The target is the prohead protease from Clostridiaceae.

Target sequence: MIMREKLKKDLFDKRITDIVANRIYLIHVPEGEECGDIYIEYMFYNKSKTDYSSNRALYRKHYIQIDIFSIGDFTDLENALEEVLQEKGYCDIESVDGFEEKTKLYTLKYRCTYKERLNA

Starting minibinder sequence: NNPALFPKDGDHPNTLEEVIEQLKRQIEELEEAAERFPSPRLRRLTERAKRLYDALMAAEGDQDLVVKRYVELFDSVNETIALVEELAAQ

Backbone model:
Amino acid sequence: MIMREKLKKDLFDKRITDIVANRIYLIHVPEGEECGDIYIEYMFYNKSKTDYSSNRALYRKHYIQIDIFSIGDFTDLENALEEVLQEKGYCDIESVDGFEEKTKLYTLKYRCTYKERLNA
Amino acid sequence: NNPALFPKDGDHPNTLEEVIEQLKRQIEELEEAAERFPSPRLRRLTERAKRLYDALMAAEGDQDLVVKRYVELFDSVNETIALVEELAAQ
């Protein structure tokens, strides 16, 4: 499965969709779409090969950002997202709180990684 | 190793604009790598990445098109970097 398709599938977990429904967007909310009171944007921002043996990389490491936007509280979504990411094998999970003045939205920007095993 | 092609942990972009700027810098370094490693494939992939960057910049104002062009550019740049890694290992 292509990694972008895997991440989308993982984010559409019931624990997350119970809170945001289908408001989980790659990079941007589509033109004209209403994003509601709470939603997710995600993207891949880097990719590298890692864990070399005999001049051949054993893994491809994907660098992922997942952003929560909310008019207010996002604690339940924060907990659901962290649980899903940990269960599905994402690593190096960190987050930074913020606030966008233009949109008056609270933000929680997650970064994590996923190592995909390459064929030997 | 070129740090612009292989960014270190902890120095990651925060916004789409910053990610796009990182990709632009990576393309510039790929152009320099193409001078060091005489590979027609590296030259072709680097030129393709440059065209995809221009296509992404031309998509400004169309959010759906920006997403498509970003994905194409991101994949192209990373494919080209992988070729540089392969050439450097020879």

All structures and binding outcomes below are predictions from modelled interfaces, not measurements.

## Candidate 1: P3H

Engineered into the starting design, the P3H mutation was predicted to tighten binding. P3, in the binder's N-terminal loop, had made no lasting contact. Histidine, which is both aromatic and polar, lay against target F69 and hydrogen-bonded to target E100. The pose also shifted, bringing neighbouring loop residues onto target H28, M43 and K109, so the benefit may have been partly indirect. This candidate became the current lead.

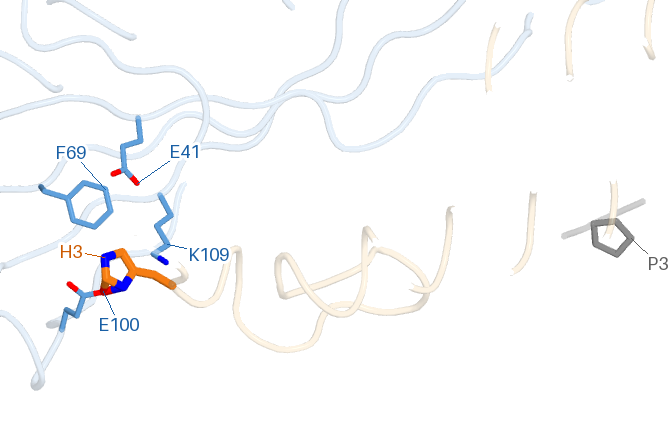
P3H near target F69 and E100, with the old binder overlaid on the new pose; the old side chain is gray, the new one orange and target residues blue. Throughout, dashed lines are the polar contacts of just the one model drawn; the text goes by what most predictions agree on, which may be fewer bonds.

## Candidate 2: N78E

Carrying N78E, the binder was expected to attach far less firmly. N78, in helix 3, had rested against target K47, but with glutamate there the complex could not be modelled reliably. An acid beside a lysine would ordinarily seem favourable, and the contacts did not explain the loss. N78 was retained.

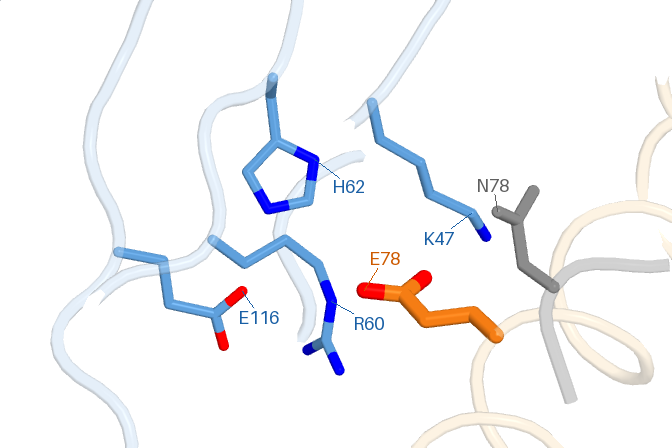
N78E with target K47, R60, H62 and E116.

## Candidate 3: A82E

The A82E mutant was predicted to bind more avidly than the current lead. A82, further along helix 3, had not engaged the target. The longer, acidic glutamate reached target K49 and formed a salt bridge with target R60, plausibly suiting this basic patch. Although binder H3 lost its contacts with target F69 and E100, the mutation was carried forward.

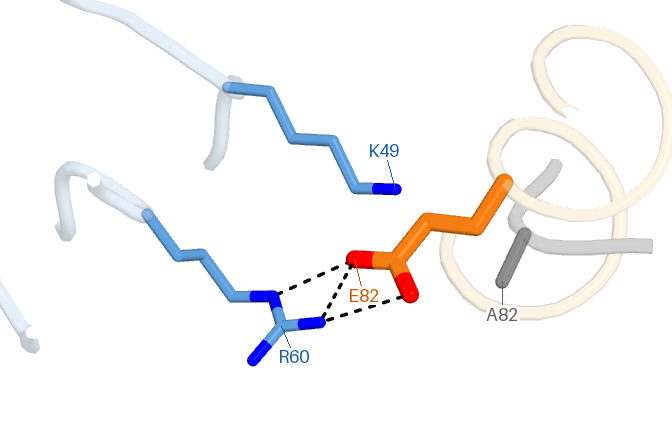
A82E with target K49 and R60.

## Candidate 4: G10D and Q63K

For the G10D/Q63K variant, computed affinity rose relative to the current lead. Loop position 10 made no persistent contact as either glycine or aspartate, and K63 in helix 3 leaned on target H28 as glutamine had. The contacts therefore explained little, and neither mutation could be credited alone. Both were kept.

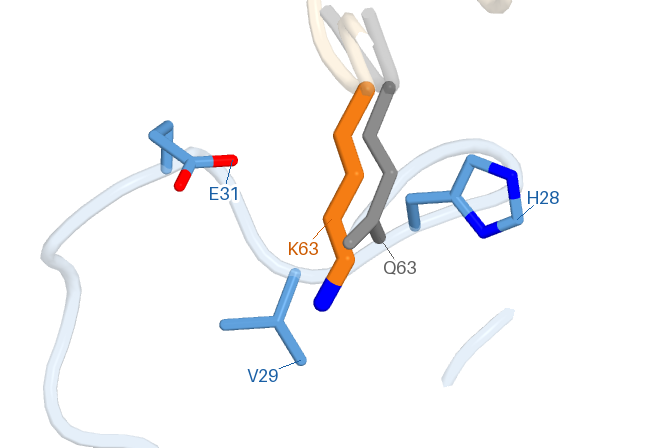
Q63K with target H28, V29 and E31.

## Candidate 5: V67Y

Predicted binding after V67Y deteriorated sharply. V67, in helix 3, had nestled against target L26, I27 and H28. Tyrosine kept I27 and H28 but lost L26, while binder V19 parted from target Y45 and binder K63 from H28. New polar contacts elsewhere did not compensate. The ring was probably too bulky for this site, and the mutation was discarded.

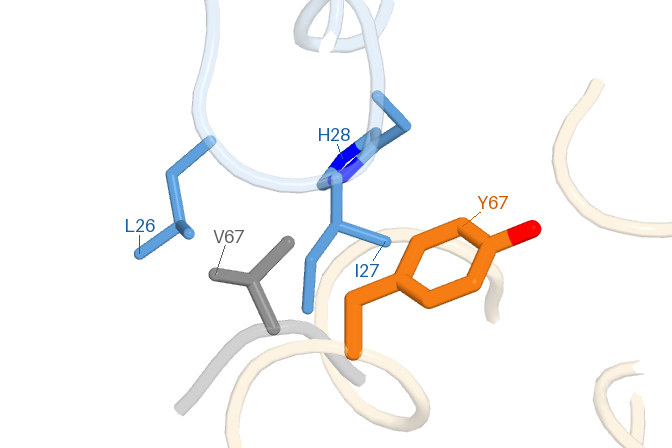
V67Y with target L26, I27 and H28.

## Candidate 6: N14L, N78Q and I81K

Introduced together, N14L, N78Q and I81K strengthened modelled binding. In the loop, N14 had only grazed target Q65 and R111, whereas L14 hydrogen-bonded to Q65 through its backbone. In helix 3, Q78 preserved the contact with target K47. I81 had been unengaged, but the amine of K81 could donate hydrogen bonds, and it reached target N46 and the backbone of K47.

The pose shifted as well: the backbone of binder residues 10 to 12 bonded to target R111, while binder F6 left V96 and R111 and binder P13 left Y45. The gain could not be assigned to one mutation, and all three entered the current lead.

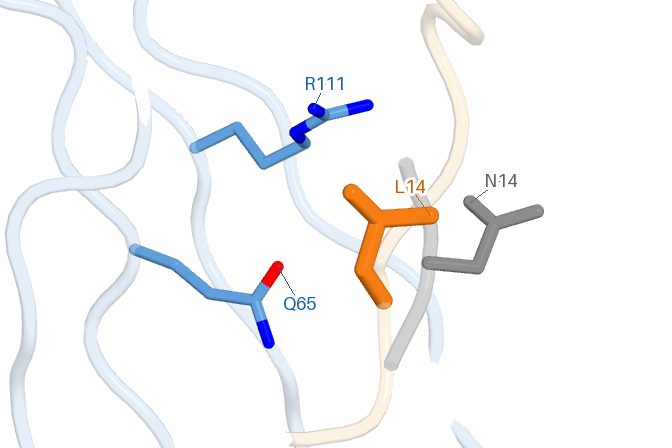
N14L with target Q65 and R111.

## Candidate 7: D75G and K81M

With D75G and K81M, the binder was predicted to hold the target much less firmly. Glycine removed the salt bridge from D75 to target R4 and may also have destabilised helix 3. Methionine, lacking lysine's amine, lost the hydrogen bonds to target N46 and K47. Either loss could have mattered, and neither mutation was adopted.

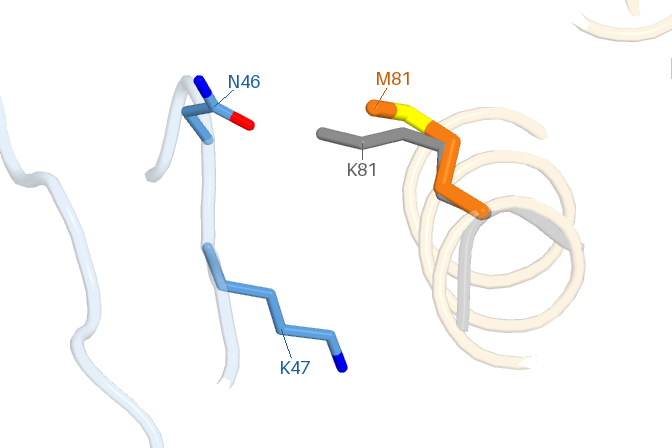
K81M with target N46 and K47.

## Candidate 8: H12I

The H12I mutant was expected to bind about as well as the current lead. The backbone of loop residue H12 had hydrogen-bonded to target R111, which isoleucine only brushed. Binder K63 gained contact with target H28, and binder Q78 bonded to the backbone of target K47, perhaps offsetting the loss. H12 stayed.

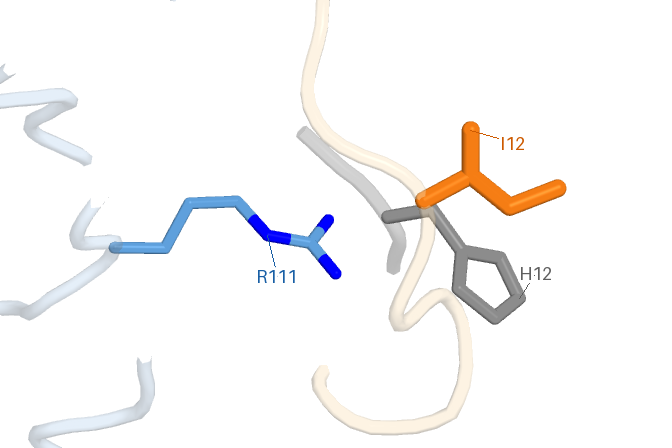
H12I with target R111.

## Candidate 9: K8A, K63Q and E82N

For the K8A/K63Q/E82N variant, predicted affinity fell. Loop residue K8 had only skimmed target Y63, and alanine made no stable contact. Q63 sat more closely against target H28 than lysine had. The shorter, neutral N82 lost the salt bridge to target R60 and scarcely reached K49. That was a plausible cause, given the earlier gain from A82E, but it was not isolated. The set was rejected.

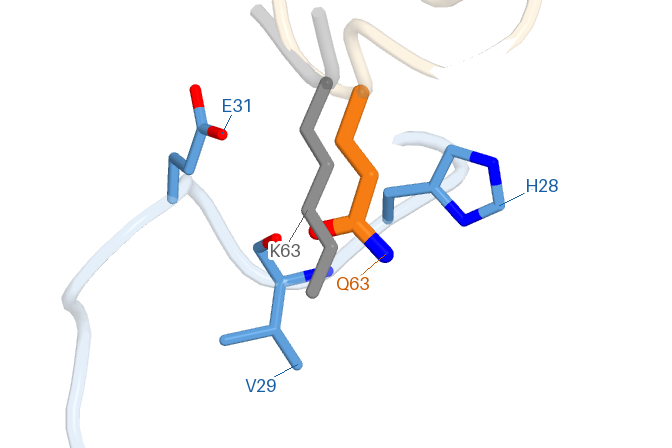
K63Q with target H28, V29 and E31.

## Candidate 10: F74R

Modelled binding after F74R worsened greatly. F74, in helix 3, had lain across target strand residues F44, Y45 and N46; with arginine, no dependable pose emerged. A flexible, charged side chain was probably a poor substitute for a flat, nonpolar ring, particularly near target R4 and K47. F74 was retained.

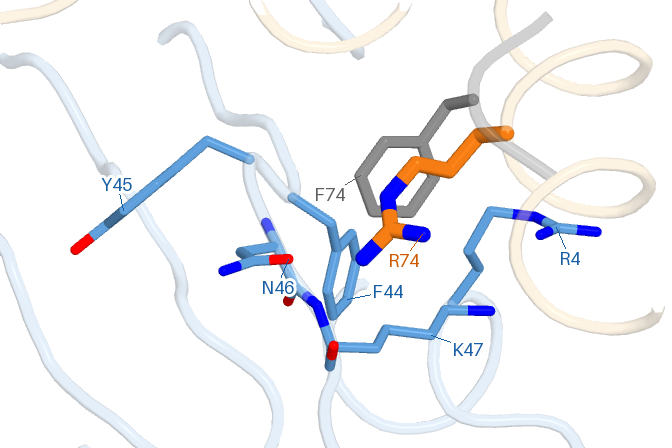
F74R with target R4, F44, Y45, N46 and K47.

## Candidate 11: N2H

Engineered into the current lead, N2H left predicted binding essentially unchanged. Neither asparagine nor histidine at this N-terminal loop position held on to the target, and the loss of binder V66's contact with target H28 had no evident cost. The current lead stood.

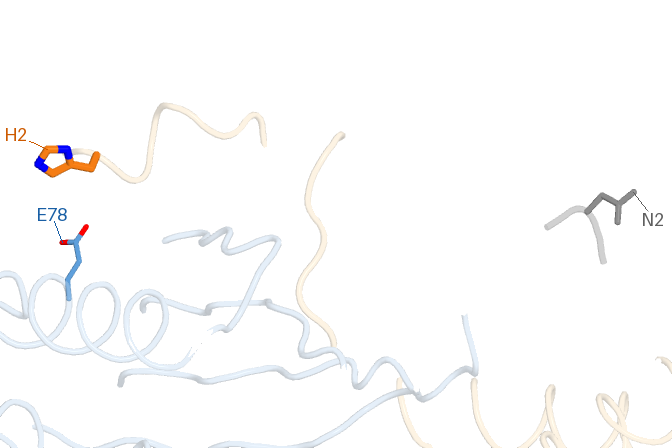
N2H near target E78, with the old binder overlaid on the new pose.

## Candidate 12: A4R

Carrying A4R, the binder was expected to attach with similar firmness. Like alanine before it, arginine at this loop position found no steady partner on the target, so the added charge apparently contributed little. It was not kept.

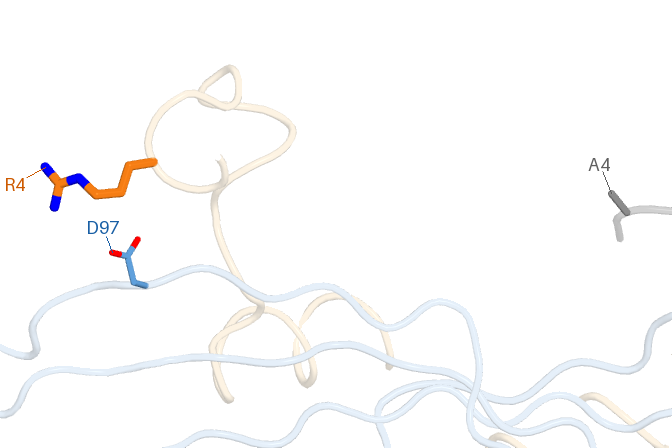
A4R near target D97, with the old binder overlaid on the new pose.

## Candidate 13: D11Y and E82Q

The D11Y/E82Q mutant was predicted to bind much as the current lead did. In the loop, Y11 traded a backbone hydrogen bond to target R111 for packing against target S95, V96, Y110 and R111. Q82 still reached target K49 but replaced the salt bridge to R60 with a hydrogen bond. The mutations may have offset each other, or each may have mattered little. Neither was carried forward.

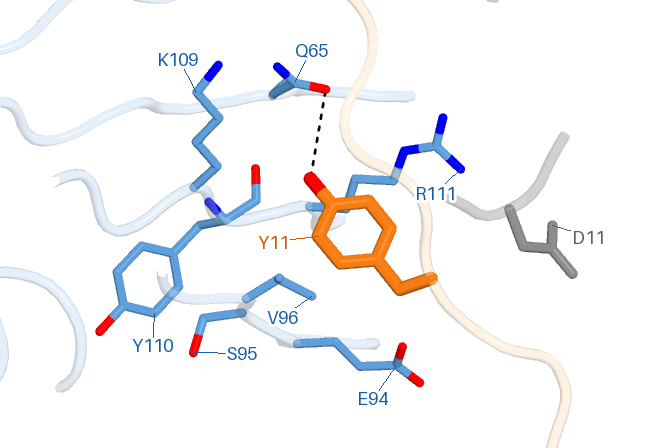
D11Y with target S95, V96, Y110 and R111, and the old binder overlaid on the new pose.

## Candidate 14: L14F and D75K

For the L14F/D75K variant, computed affinity declined. F14 kept the backbone bond to target Q65 and added contacts with Y45 and R111, but binder residues 10 to 12 lost their backbone bonds to R111. K75 abolished the salt bridge with target R4, putting a positive charge where an acid had paired with arginine. Either change could have been responsible, and both were dropped.

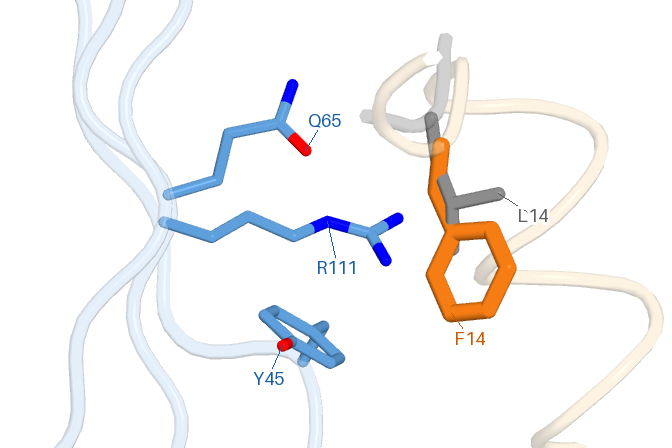
L14F with target Y45, Q65 and R111.

## Candidate 15: N2H and V67T

Predicted binding after N2H and V67T improved. Binder H2 made only glancing contact with target Y52. Threonine, similar in shape to valine, preserved packing against target L26 and I27, and its hydroxyl allowed a hydrogen bond to H28. Elsewhere, binder D9 engaged target Y45 and N46, while binder D11 and L16 lost contacts. Since N2H alone had made little difference, V67T was the likelier contributor. Both joined the current lead.

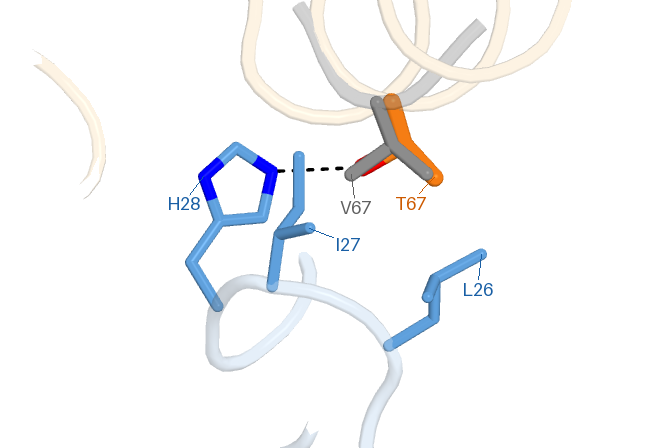
V67T with target L26, I27 and H28.

## Candidate 16: P13R

Placed in the current lead, P13R was predicted to loosen binding. Loop residue P13 had rested on target V96 and K109. Arginine kept those contacts, reached target Q65 and R111, and hydrogen-bonded to the backbone of K109. However, its positive charge lay close to R111, and binder D9 lost its hold on target Y45 and N46. Repulsion and the loss of proline's rigidity may have outweighed the added contacts. P13 was retained.

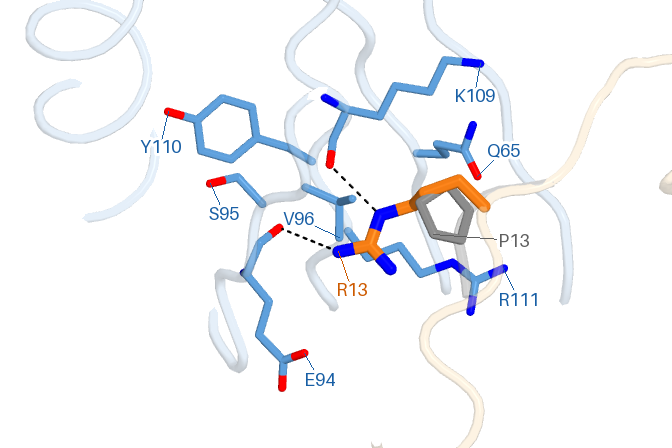
P13R with target Q65, V96, K109 and R111.

## The final design

The best design was candidate 15, which carried N2H, P3H, G10D, N14L, Q63K, V67T, N78Q, I81K and A82E. It had a confidently modelled interface and was predicted to bind far more strongly than the starting design.

Final sequence: NHHALFPKDDDHPLTLEEVIEQLKRQIEELEEAAERFPSPRLRRLTERAKRLYDALMAAEGDKDLVTKRYVELFDSVQETKELVEELAAQ

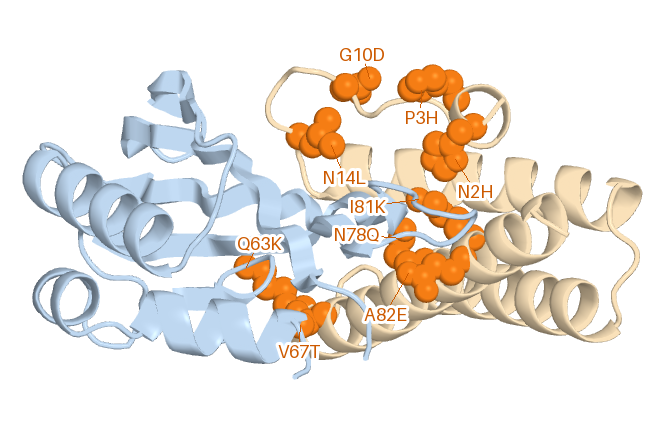
The final complex, with the target pale blue, the binder pale orange and side chains that differ from the start as orange spheres.

## What the predictions favoured

Helix 3 carried much of the interface. The predictions favoured phenylalanine at binder position 74, against target F44 to N46, and a small side chain at 67, with threonine able to bond to target H28. Binder Y70 and V19, never varied, supplied further packing against target I27 and M43, respectively.

Around this core, the favoured designs placed acids opposite the target's arginines: D75 with R4 and E82 with R60. They also had a neutral amide at 78 and lysine at 81, beside target N46 and K47. The evidence for D75, Q78 and K81 came only from combined mutations. The binder's loop contributed backbone hydrogen bonds to target Q65 and R111, with proline preferred over arginine at 13.

The predictions argued against a bulky ring at 67, arginine at 74, glutamate at 78, removal of the acid at 75 and positive charge close to target R111.